The target was a PcfJ domain-containing protein from Alistipes, possibly a single domain of it.

Target sequence: MRKEDLQRKMQQAQAAEEQFRELKSRFFGISFADGTIRVRVLQSVAEHLLEGELMHHCVFTNNYYARPESLILTAQIGEQHIETIEVSLETFQIVQSRGVCNRPTAYHDRIIGLVEQNMEQIRRCASA

Starting nanobody, numbered sequentially along the chain: EVQLVESGGGLVQAGGSLRLSCVASGITLESRIMAWYRQPPGNERDWVATIYRELAVYADSVKGRFTVSRDNAKNTLYLQMNSLEPEDTATYYCWDARQRIWGQGTLVTVSS

Computed backbone of the complex, before any changes:
């Protein structure tokens, strides 16, 4: 990746942070875990950029941070990002959960279950 | 009591332009996050663009061809659509992030 492209993306992310906070700040701080895997809501546009870079997918370049009905979460073990999850704020269903290069991991079913078990918390924040 | 009313849809030839309007009542648009969505016939609703203050963010499929703007004096949101293609055929909706409400939609049909 060229330096100019990354710098441009970083500037794009910075410019969109206020819009993102207005859209999604009611969900900030949402985090749940099963002892090993922690799932949390991304709290900045910069985190969407980092997630896309680490995971080699298009969560940032396809502007999910600006989609009012899309909530993006990351599943981690320690500091390692395992899967990126999209939840629909229209239906409160998991739209996708994908690991590096858009593939599910061995943890996929656990991640799906963890998000589904905690979906009511997300629903309540959307109604607040 | 909050209402969003879209208008300006119609039949247009490929390559043409069309400007949609969304008139709001019961809310003031000036400082709100607003969005445009579209629903192609027989398909799911697609995000088109989001605007907050001076920042508009667009779906890749419309970037460079569509422009969102607003007129605070008329409490109206606009979608300027240029270089239209048959794939842009859809019912277009405006959306208010605070109330999470939809307008009734306006149909755009792009013929080849």
């Amino acid at each position: 990746m060229r330096k100019e492209d990354l710098q441009r993306k970083m500037q794009q992310a910075q410019a969109a942070e206020e819009q993102f906070r207005e859209l999604k700040s009611r969900f900030f701080g949402i985090s749940f875990a099963d002892g090993t895997i922690r799932v949390r809501v991304l709290q900045s546009v910069a985190e969407h950029l980092l997630e896309g870079e680490l995971m080699h997918h298009c969560v940032f370049t396809n502007n999910y941070y600006a989609r009012p009905e899309s909530l993006i979460l990351t599943a981690q073990i320690g500091e390692q990002h395992i899967e990126t999850i999209e939840v629909s704020l229209e239906t409160f269903q998991i739209v996708q959960s994908r690991g590096v290069c858009n593939r599910p991991t061995a943890y996929h079913d656990r991640i799906i279950g963890l998000v589904e078990q905690n979906m009511e918390q997300i629903r309540r924040c959307a109604s607040a | 009591e909050v209402q969003l009313v879209e208008s300006g849809g119609g039949l247009v030839q490929a390559g043409g332009s069309l400007r949609l309007s969304c008139v709001a009542s019961g809310i003031t648009l000036e400082s709100r996050i607003m969005a445009w969505y579209r629903q192609p016939p027989g398909n799911e609703r697609d995000w088109v663009a989001t605007i907050y203050r001076e920042l508009a963010v667009y779906a890749d499929s419309v970037k460079g061809r569509f422009t969102v703007s607003r007129d605070n004096a008329k409490n109206t949101l606009y979608l300027q659509m240029n270089s239209l293609e048959p794939e842009d055929t859809a019912t277009y909706y405006c959306w208010d992030a605070r109330q999470r409400i939809w307008g009734q939609g306006t149909l755009v049909t792009v013929s080849s």

All structures and binding effects described here were computed, not measured.

The first variant carried Arg100→Glu in the binder's CDR3, and computed binding went down sharply. The arginine had formed a salt bridge with target Glu69 and a hydrogen bond to the backbone of target Leu89. With glutamate there, the complex could not be modelled reliably. Repulsion between the new carboxylate and Glu69 was a likely cause, and the starting design remained the parent sequence.

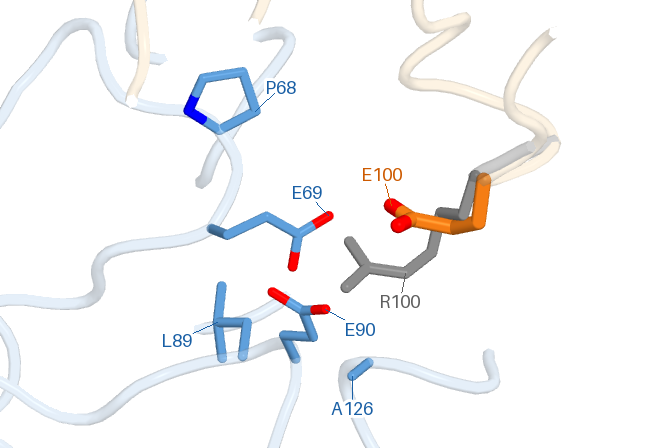
Arg100→Glu overlaid on the parent's pose near target Glu69 and Leu89, with the old side chain gray, the new one orange and target residues blue. Each close-up shows one of several predicted models, with close polar atoms joined by dashes; the text counts only contacts that most of the models share.

Ile51→Arg, in CDR2, left predicted binding essentially unchanged. Isoleucine and arginine alike only grazed target Gln19, which probably explained why so large a change in chemistry mattered so little. The edit was not kept.

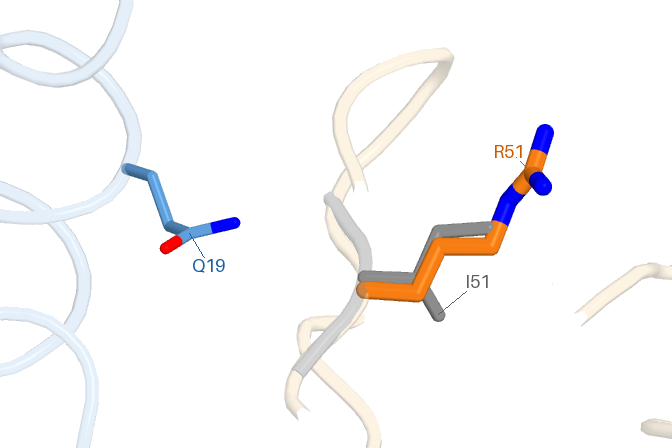
Ile51→Arg beside target Gln19.

With Tyr52→Phe + Arg53→Lys + Ala97→Asn, predicted binding was stronger. The CDR2 edits were conservative: Phe52 lay against target Glu18, Gln19 and Glu22 just as tyrosine had, and Lys53 preserved the salt bridge to Glu18. In CDR3, Asn97 rested against target Leu23, which the shorter alanine had hardly reached. That added contact may have helped, although no edit was tested separately. This variant became the parent sequence.

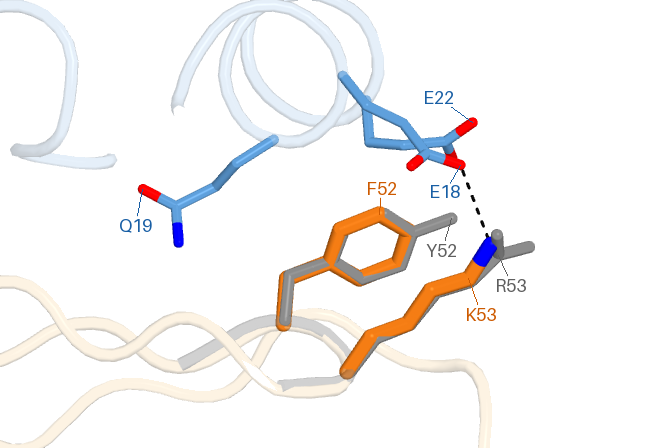
Tyr52→Phe + Arg53→Lys with target Glu18, Gln19 and Glu22.

Ala35→Phe, in CDR1, made predicted binding much weaker. The alanine's methyl group had sat against target Pro68, and the variant had no dependable placement on the target. A phenyl ring probably needed more room than this spot offered.

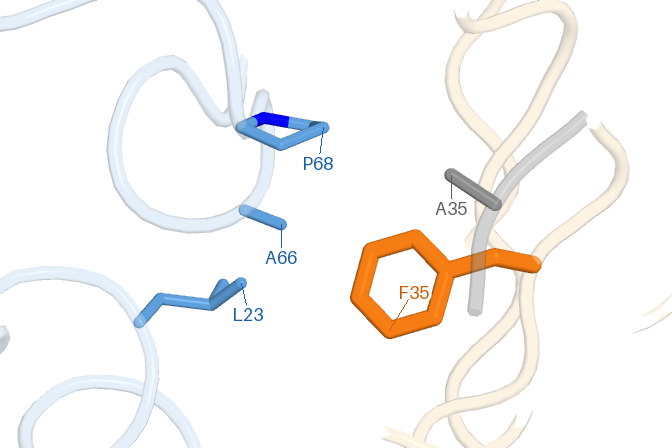
Ala35→Phe near target Leu23, Ala66 and Pro68.

Next came Ala35→Ser + Lys53→Arg + Leu55→Glu, for which computed binding went far down. Ser35 nearly lost touch with target Pro68, while Arg53 kept the bridge to target Glu18. In CDR2, Glu55 retained a backbone hydrogen bond to target Gln19 but exchanged leucine's packing against target Ala16 and Gln19 for contact with Ala15. Elsewhere, binder Val57 reached target Tyr65, and binder Trp95 stopped packing against target Glu69. Polar groups at the formerly nonpolar positions 35 and 55 were plausible causes, though their effects could not be separated.

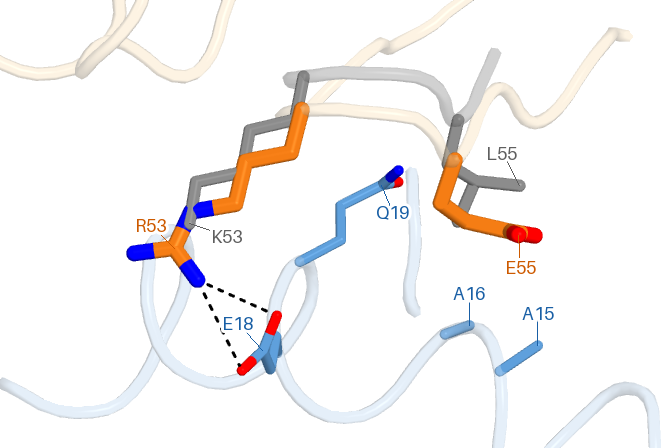
Lys53→Arg + Leu55→Glu with target Ala15, Ala16, Glu18 and Gln19.

After the single CDR2 edit Thr50→Ile, predicted binding was far weaker. Threonine had leaned against target Gln19 and hydrogen-bonded to the backbone of target Ala66. No trustworthy complex emerged with isoleucine, which is similarly branched but larger and lacks a hydroxyl. Either the missing hydrogen bond or the added bulk could have been responsible.

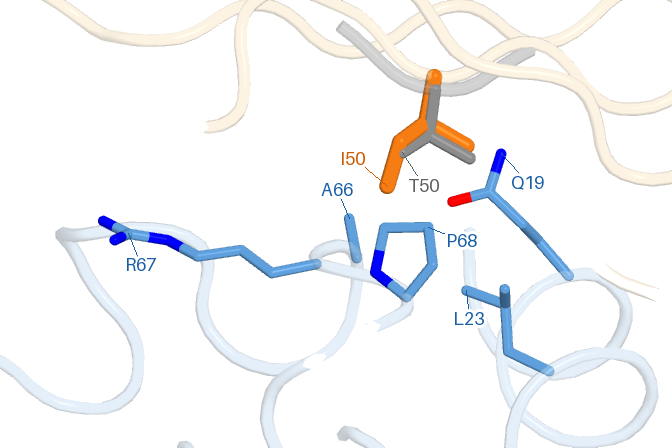
Thr50→Ile overlaid on the parent's pose, near target Gln19, Leu23 and Ala66.

Ile33→Val + Ala35→Asp + Leu55→Ser sent computed binding steeply down. In the parent sequence, CDR1's Ile33 had touched target Gln19, Glu22 and Leu23, Ala35 had met target Pro68, and Leu55 had covered target Ala16 and Gln19. The variant's position was too uncertain to read new contacts. Shrinking hydrophobic side chains while placing a charge beside the nonpolar proline ring may have been too costly together.

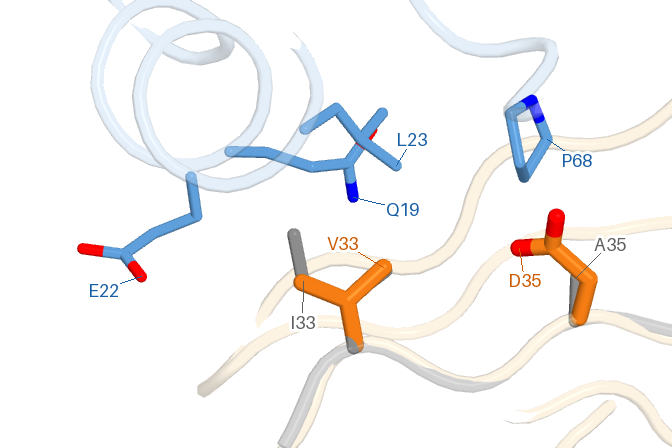
Ile33→Val + Ala35→Asp overlaid on the parent's pose, with target Gln19, Glu22, Leu23 and Pro68.

For Phe52→Leu + Leu55→Gly + Arg100→His, predicted binding was much weaker. The edits removed the ring lying along target Glu18, Gln19 and Glu22, the side chain covering target Ala16, and the arginine paired with target Glu69. Glycine offers no side chain for packing, and histidine is mostly uncharged at neutral pH. Without a reliable model of the complex, the loss could not be traced to any one change.

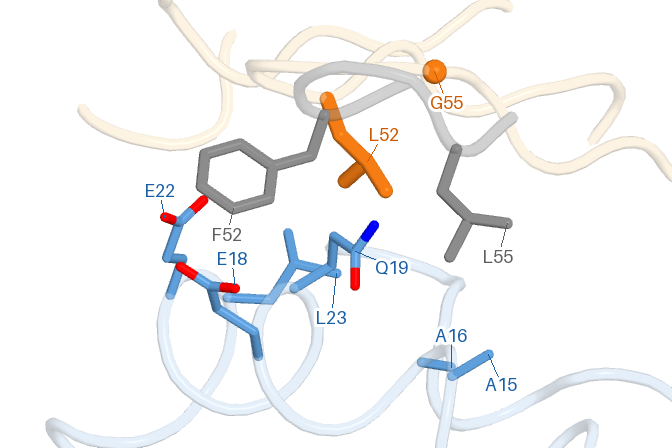
Phe52→Leu + Leu55→Gly near target Ala16, Glu18, Gln19 and Glu22.

The variant Phe52→Leu + Arg100→Leu also took computed binding far down. Leu52 still met target Glu18 and Gln19 but no longer reached Glu22. Leu100 gave up the links to target Glu69 and Leu89 and only brushed target Arg26 and Ala126. Binder Tyr37 gained a hydrogen bond to Glu69, while binder Trp95 and Asn97 lost their packing against target Glu69 and Leu23, respectively. Both reduced coverage of the helix and the loss of positive charge may have contributed.

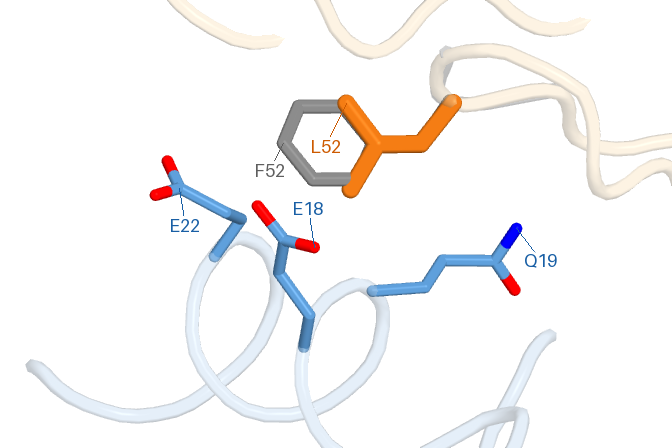
Phe52→Leu with target Glu18, Gln19 and Glu22.

With Glu30→Ser in CDR1, computed binding stayed about level. Neither side chain made lasting contact with the target, so there was apparently little to gain or lose, and the parent sequence was retained.

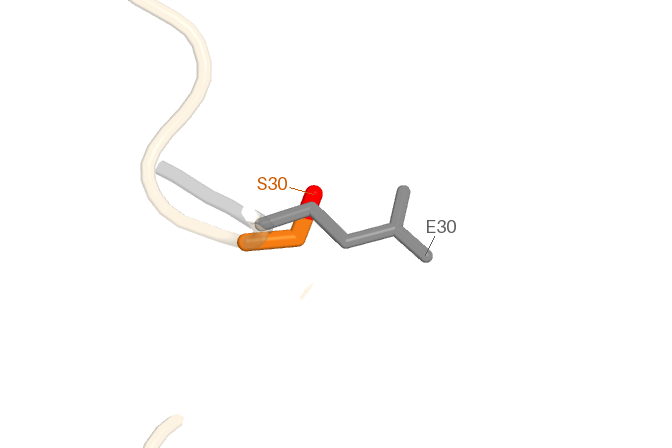
Glu30→Ser, with no target residue close enough to be drawn.

Ile51→Ser + Lys53→Asp gave far weaker predicted binding. Ile51 had been marginal to the interface, whereas Lys53 had paired with target Glu18, and the variant yielded no convincing bound structure. Because position 51 had already tolerated arginine, the likelier cause was the charge reversal at 53, which would set one acid against another.

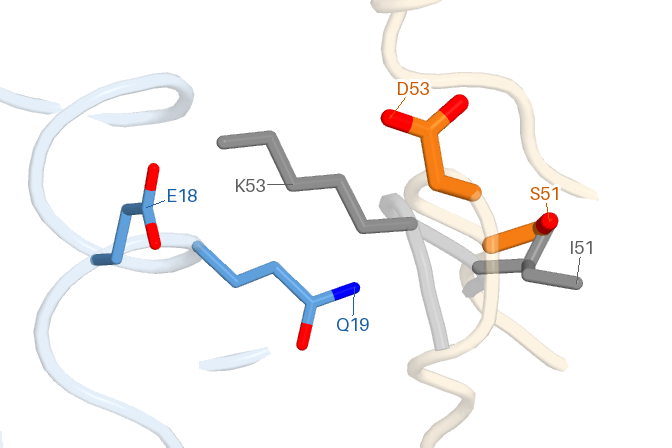
Ile51→Ser + Lys53→Asp beside target Glu18 and Gln19.

When Ala35→Val + Arg100→Tyr was tried, computed binding went down by a wide margin. Val35 still touched target Pro68. Tyr100 packed against target Arg26 and hydrogen-bonded to it, in place of arginine's bonds to target Glu69 and Leu89. Binder Tyr37 again bonded to Glu69, and binder Trp95 and Asn97 again lost packing against target Glu69 and Leu23. New contacts did not guarantee a gain: crowding at 35 or the missing charge at 100 may have outweighed them.

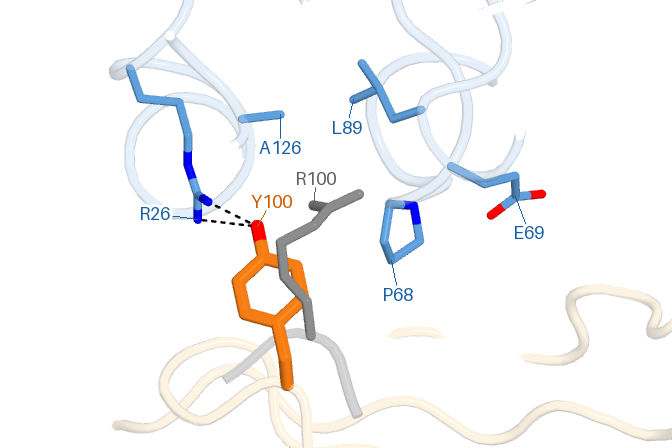
Arg100→Tyr near target Arg26, Glu69 and Leu89.

Thr50→Ile + Lys53→Gln left predicted binding much weaker. The edits removed the hydroxyl that had bonded to the backbone of target Ala66 and the charge that had paired with target Glu18, and the binder could not be placed with confidence. Since Thr50→Ile had caused a large loss alone, this variant said little about glutamine at 53.

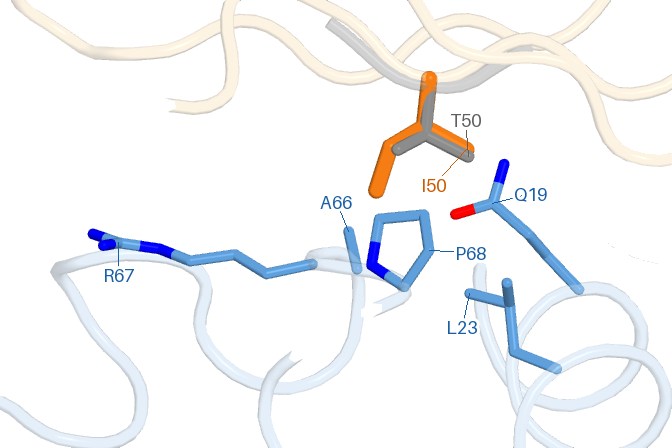
Thr50→Ile overlaid on the parent's pose, among target Gln19, Leu23, Ala66 and Pro68.

With Leu55→His + Arg100→Lys, computed binding went up. His55 kept the packing against target Ala16 and Gln19 and the backbone hydrogen bond to Gln19, and also reached target Ala15. Lys100 lost arginine's bonds to target Glu69 and Leu89 and sat near the like-charged target Arg26, which did not explain a gain. However, framework Tyr37 of the binder now packed against Glu69 and hydrogen-bonded to it, and binder Val57 met target Tyr65, although binder Trp95 and Asn97 lost packing against target Glu69 and Leu23.

Histidine's wider coverage of the helix was a plausible benefit, but neither edit was isolated. The salt bridge from position 100 was evidently dispensable in this setting, so its loss could not fully explain the earlier drops. Both edits entered the parent sequence.

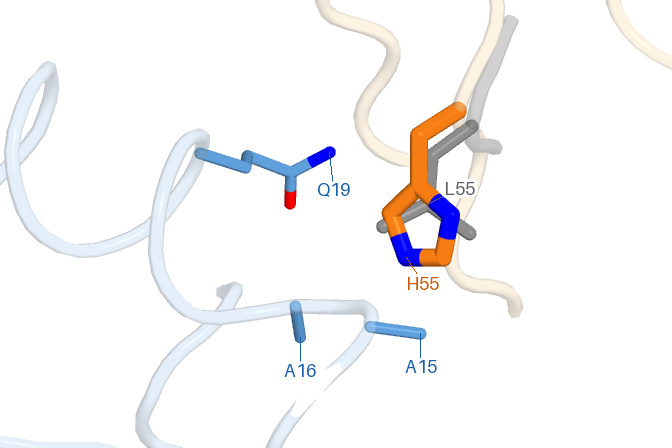
Leu55→His with target Ala15, Ala16 and Gln19.

Ile33→Ala, in CDR1, made predicted binding stronger. Alanine kept the contact with target Leu23 but gave up the one with target Glu22. Around it, binder Thr50 and Asn97 settled against Leu23 and binder Arg98 formed a salt bridge with Glu22, while binder Val57 parted from target Tyr65. Trimming the side chain seemed to let its neighbours approach the target helix, showing how a smaller residue can help indirectly. The edit was carried into the parent sequence.

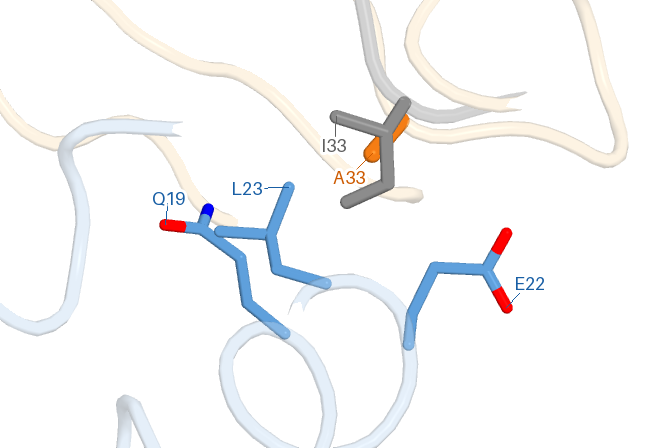
Ile33→Ala near target Gln19, Glu22 and Leu23.

The adjacent edit Arg32→Asp had no appreciable effect on computed binding. Arginine had only skimmed target Glu22, and aspartate made no persistent contact. The position was probably too peripheral for a charge reversal to matter, and the edit was dropped.

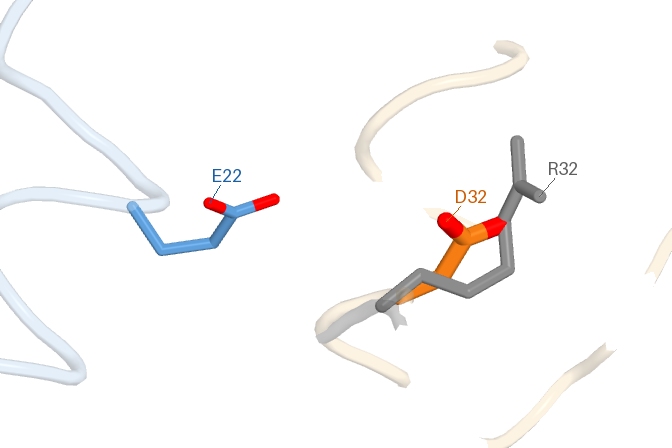
Arg32→Asp with target Glu22.

Under Thr50→Tyr + Phe52→Arg + Lys53→Ala, computed binding went down heavily. Thr50 had fitted against target Gln19 and Leu23 while bonding to target Ala66, a space that tyrosine probably overfilled. The other edits put a flexible, charged chain in place of the ring on the helix and removed the salt bridge to target Glu18. No reliable complex was available to distinguish these effects.

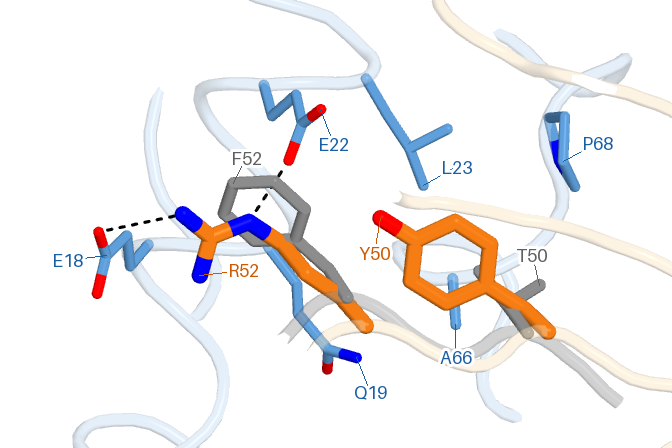
Thr50→Tyr + Phe52→Arg among target Glu18, Gln19, Glu22, Leu23 and Ala66.

Thr50→Ser + Asn97→Phe resulted in much weaker predicted binding. Both original residues had touched target Leu23, and the variant's bound arrangement was uncertain. Serine kept a hydroxyl that could in principle bond to target Ala66, but lacked threonine's methyl group. Lost packing at 50, excess bulk at 97, or both could have accounted for the result.

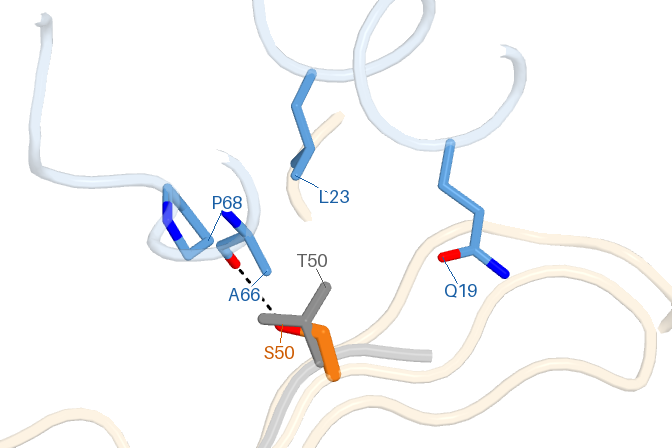
Thr50→Ser near target Gln19, Leu23, Ala66 and Pro68.

For Ile51→Val + Phe52→Gln, predicted binding was weaker. Val51, like isoleucine, scarcely met target Gln19. Gln52 stayed against target Gln19 and Glu22 and added a hydrogen bond to the Gln19 backbone, but lost contact with target Glu18. Binder Ala33 picked up Glu22, while binder Tyr58 lost its backbone hydrogen bond to target Asn63. Given the earlier tolerance at 51, the likelier reading was that a new hydrogen bond did not make up for the ring's broad surface. The parent sequence was kept.

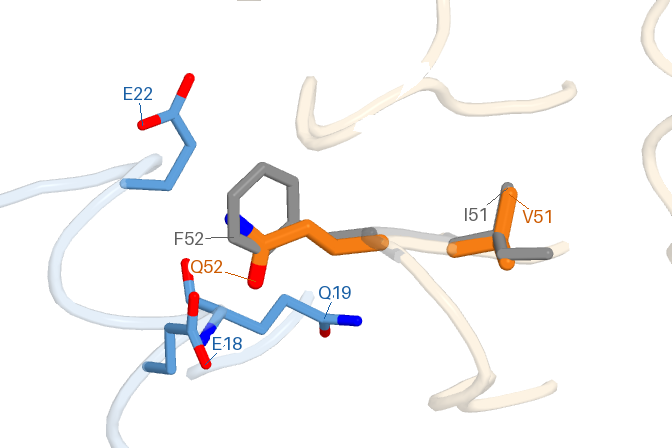
Ile51→Val + Phe52→Gln with target Glu18, Gln19 and Glu22.

The best design overall carried Ile33→Ala + Tyr52→Phe + Arg53→Lys + Leu55→His + Ala97→Asn + Arg100→Lys. Its predicted binding was far stronger than that of the starting design, and its interface was modelled with confidence.

Final sequence: EVQLVESGGGLVQAGGSLRLSCVASGITLESRAMAWYRQPPGNERDWVATIFKEHAVYADSVKGRFTVSRDNAKNTLYLQMNSLEPEDTATYYCWDNRQKIWGQGTLVTVSS

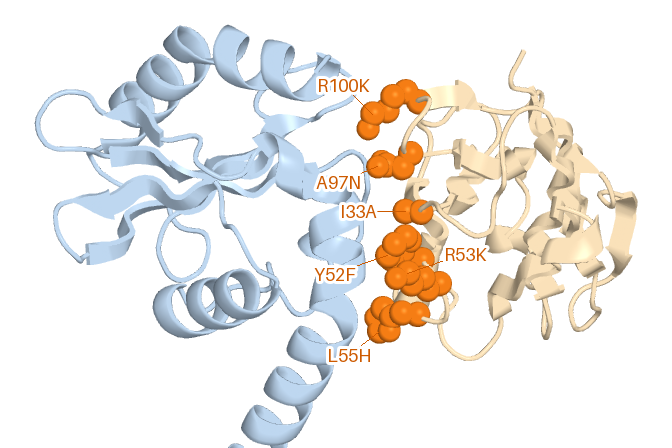
The whole final complex, with the target pale blue, the binder pale orange and the side chains that differ from the start as orange spheres.

The predictions favored a binder that covered both the target helix from Ala15 to Leu23 and the target stretch from Asn63 to Glu69. Along the helix, they favored an aromatic ring at binder position 52, lysine or arginine at 53 facing target Glu18, and histidine at 55, though the evidence for each came from combined edits. Around target Leu23, they favored a small alanine at 33, accompanied by binder Asn97 and by binder Arg98 paired with target Glu22. Binder Thr50, bonded to the backbone of target Ala66, and binder Ala35, against target Pro68, were best left alone, since every variant that changed either had far weaker predicted binding.

The rest of the modelled interface came from binder residues that were never edited: Tyr37 and Trp95 around target Pro68 and Glu69, Trp47, Val57 and Tyr58 around target Asn63 and Ala66, and Arg45 paired with target Glu90. At binder position 100, only arginine and lysine appeared in favored designs, while the single edits at 30, 32 and 51 made little difference. The predictions argued against added bulk at 35 or 50, acidic side chains at 53 or 100, and giving up the ring at 52.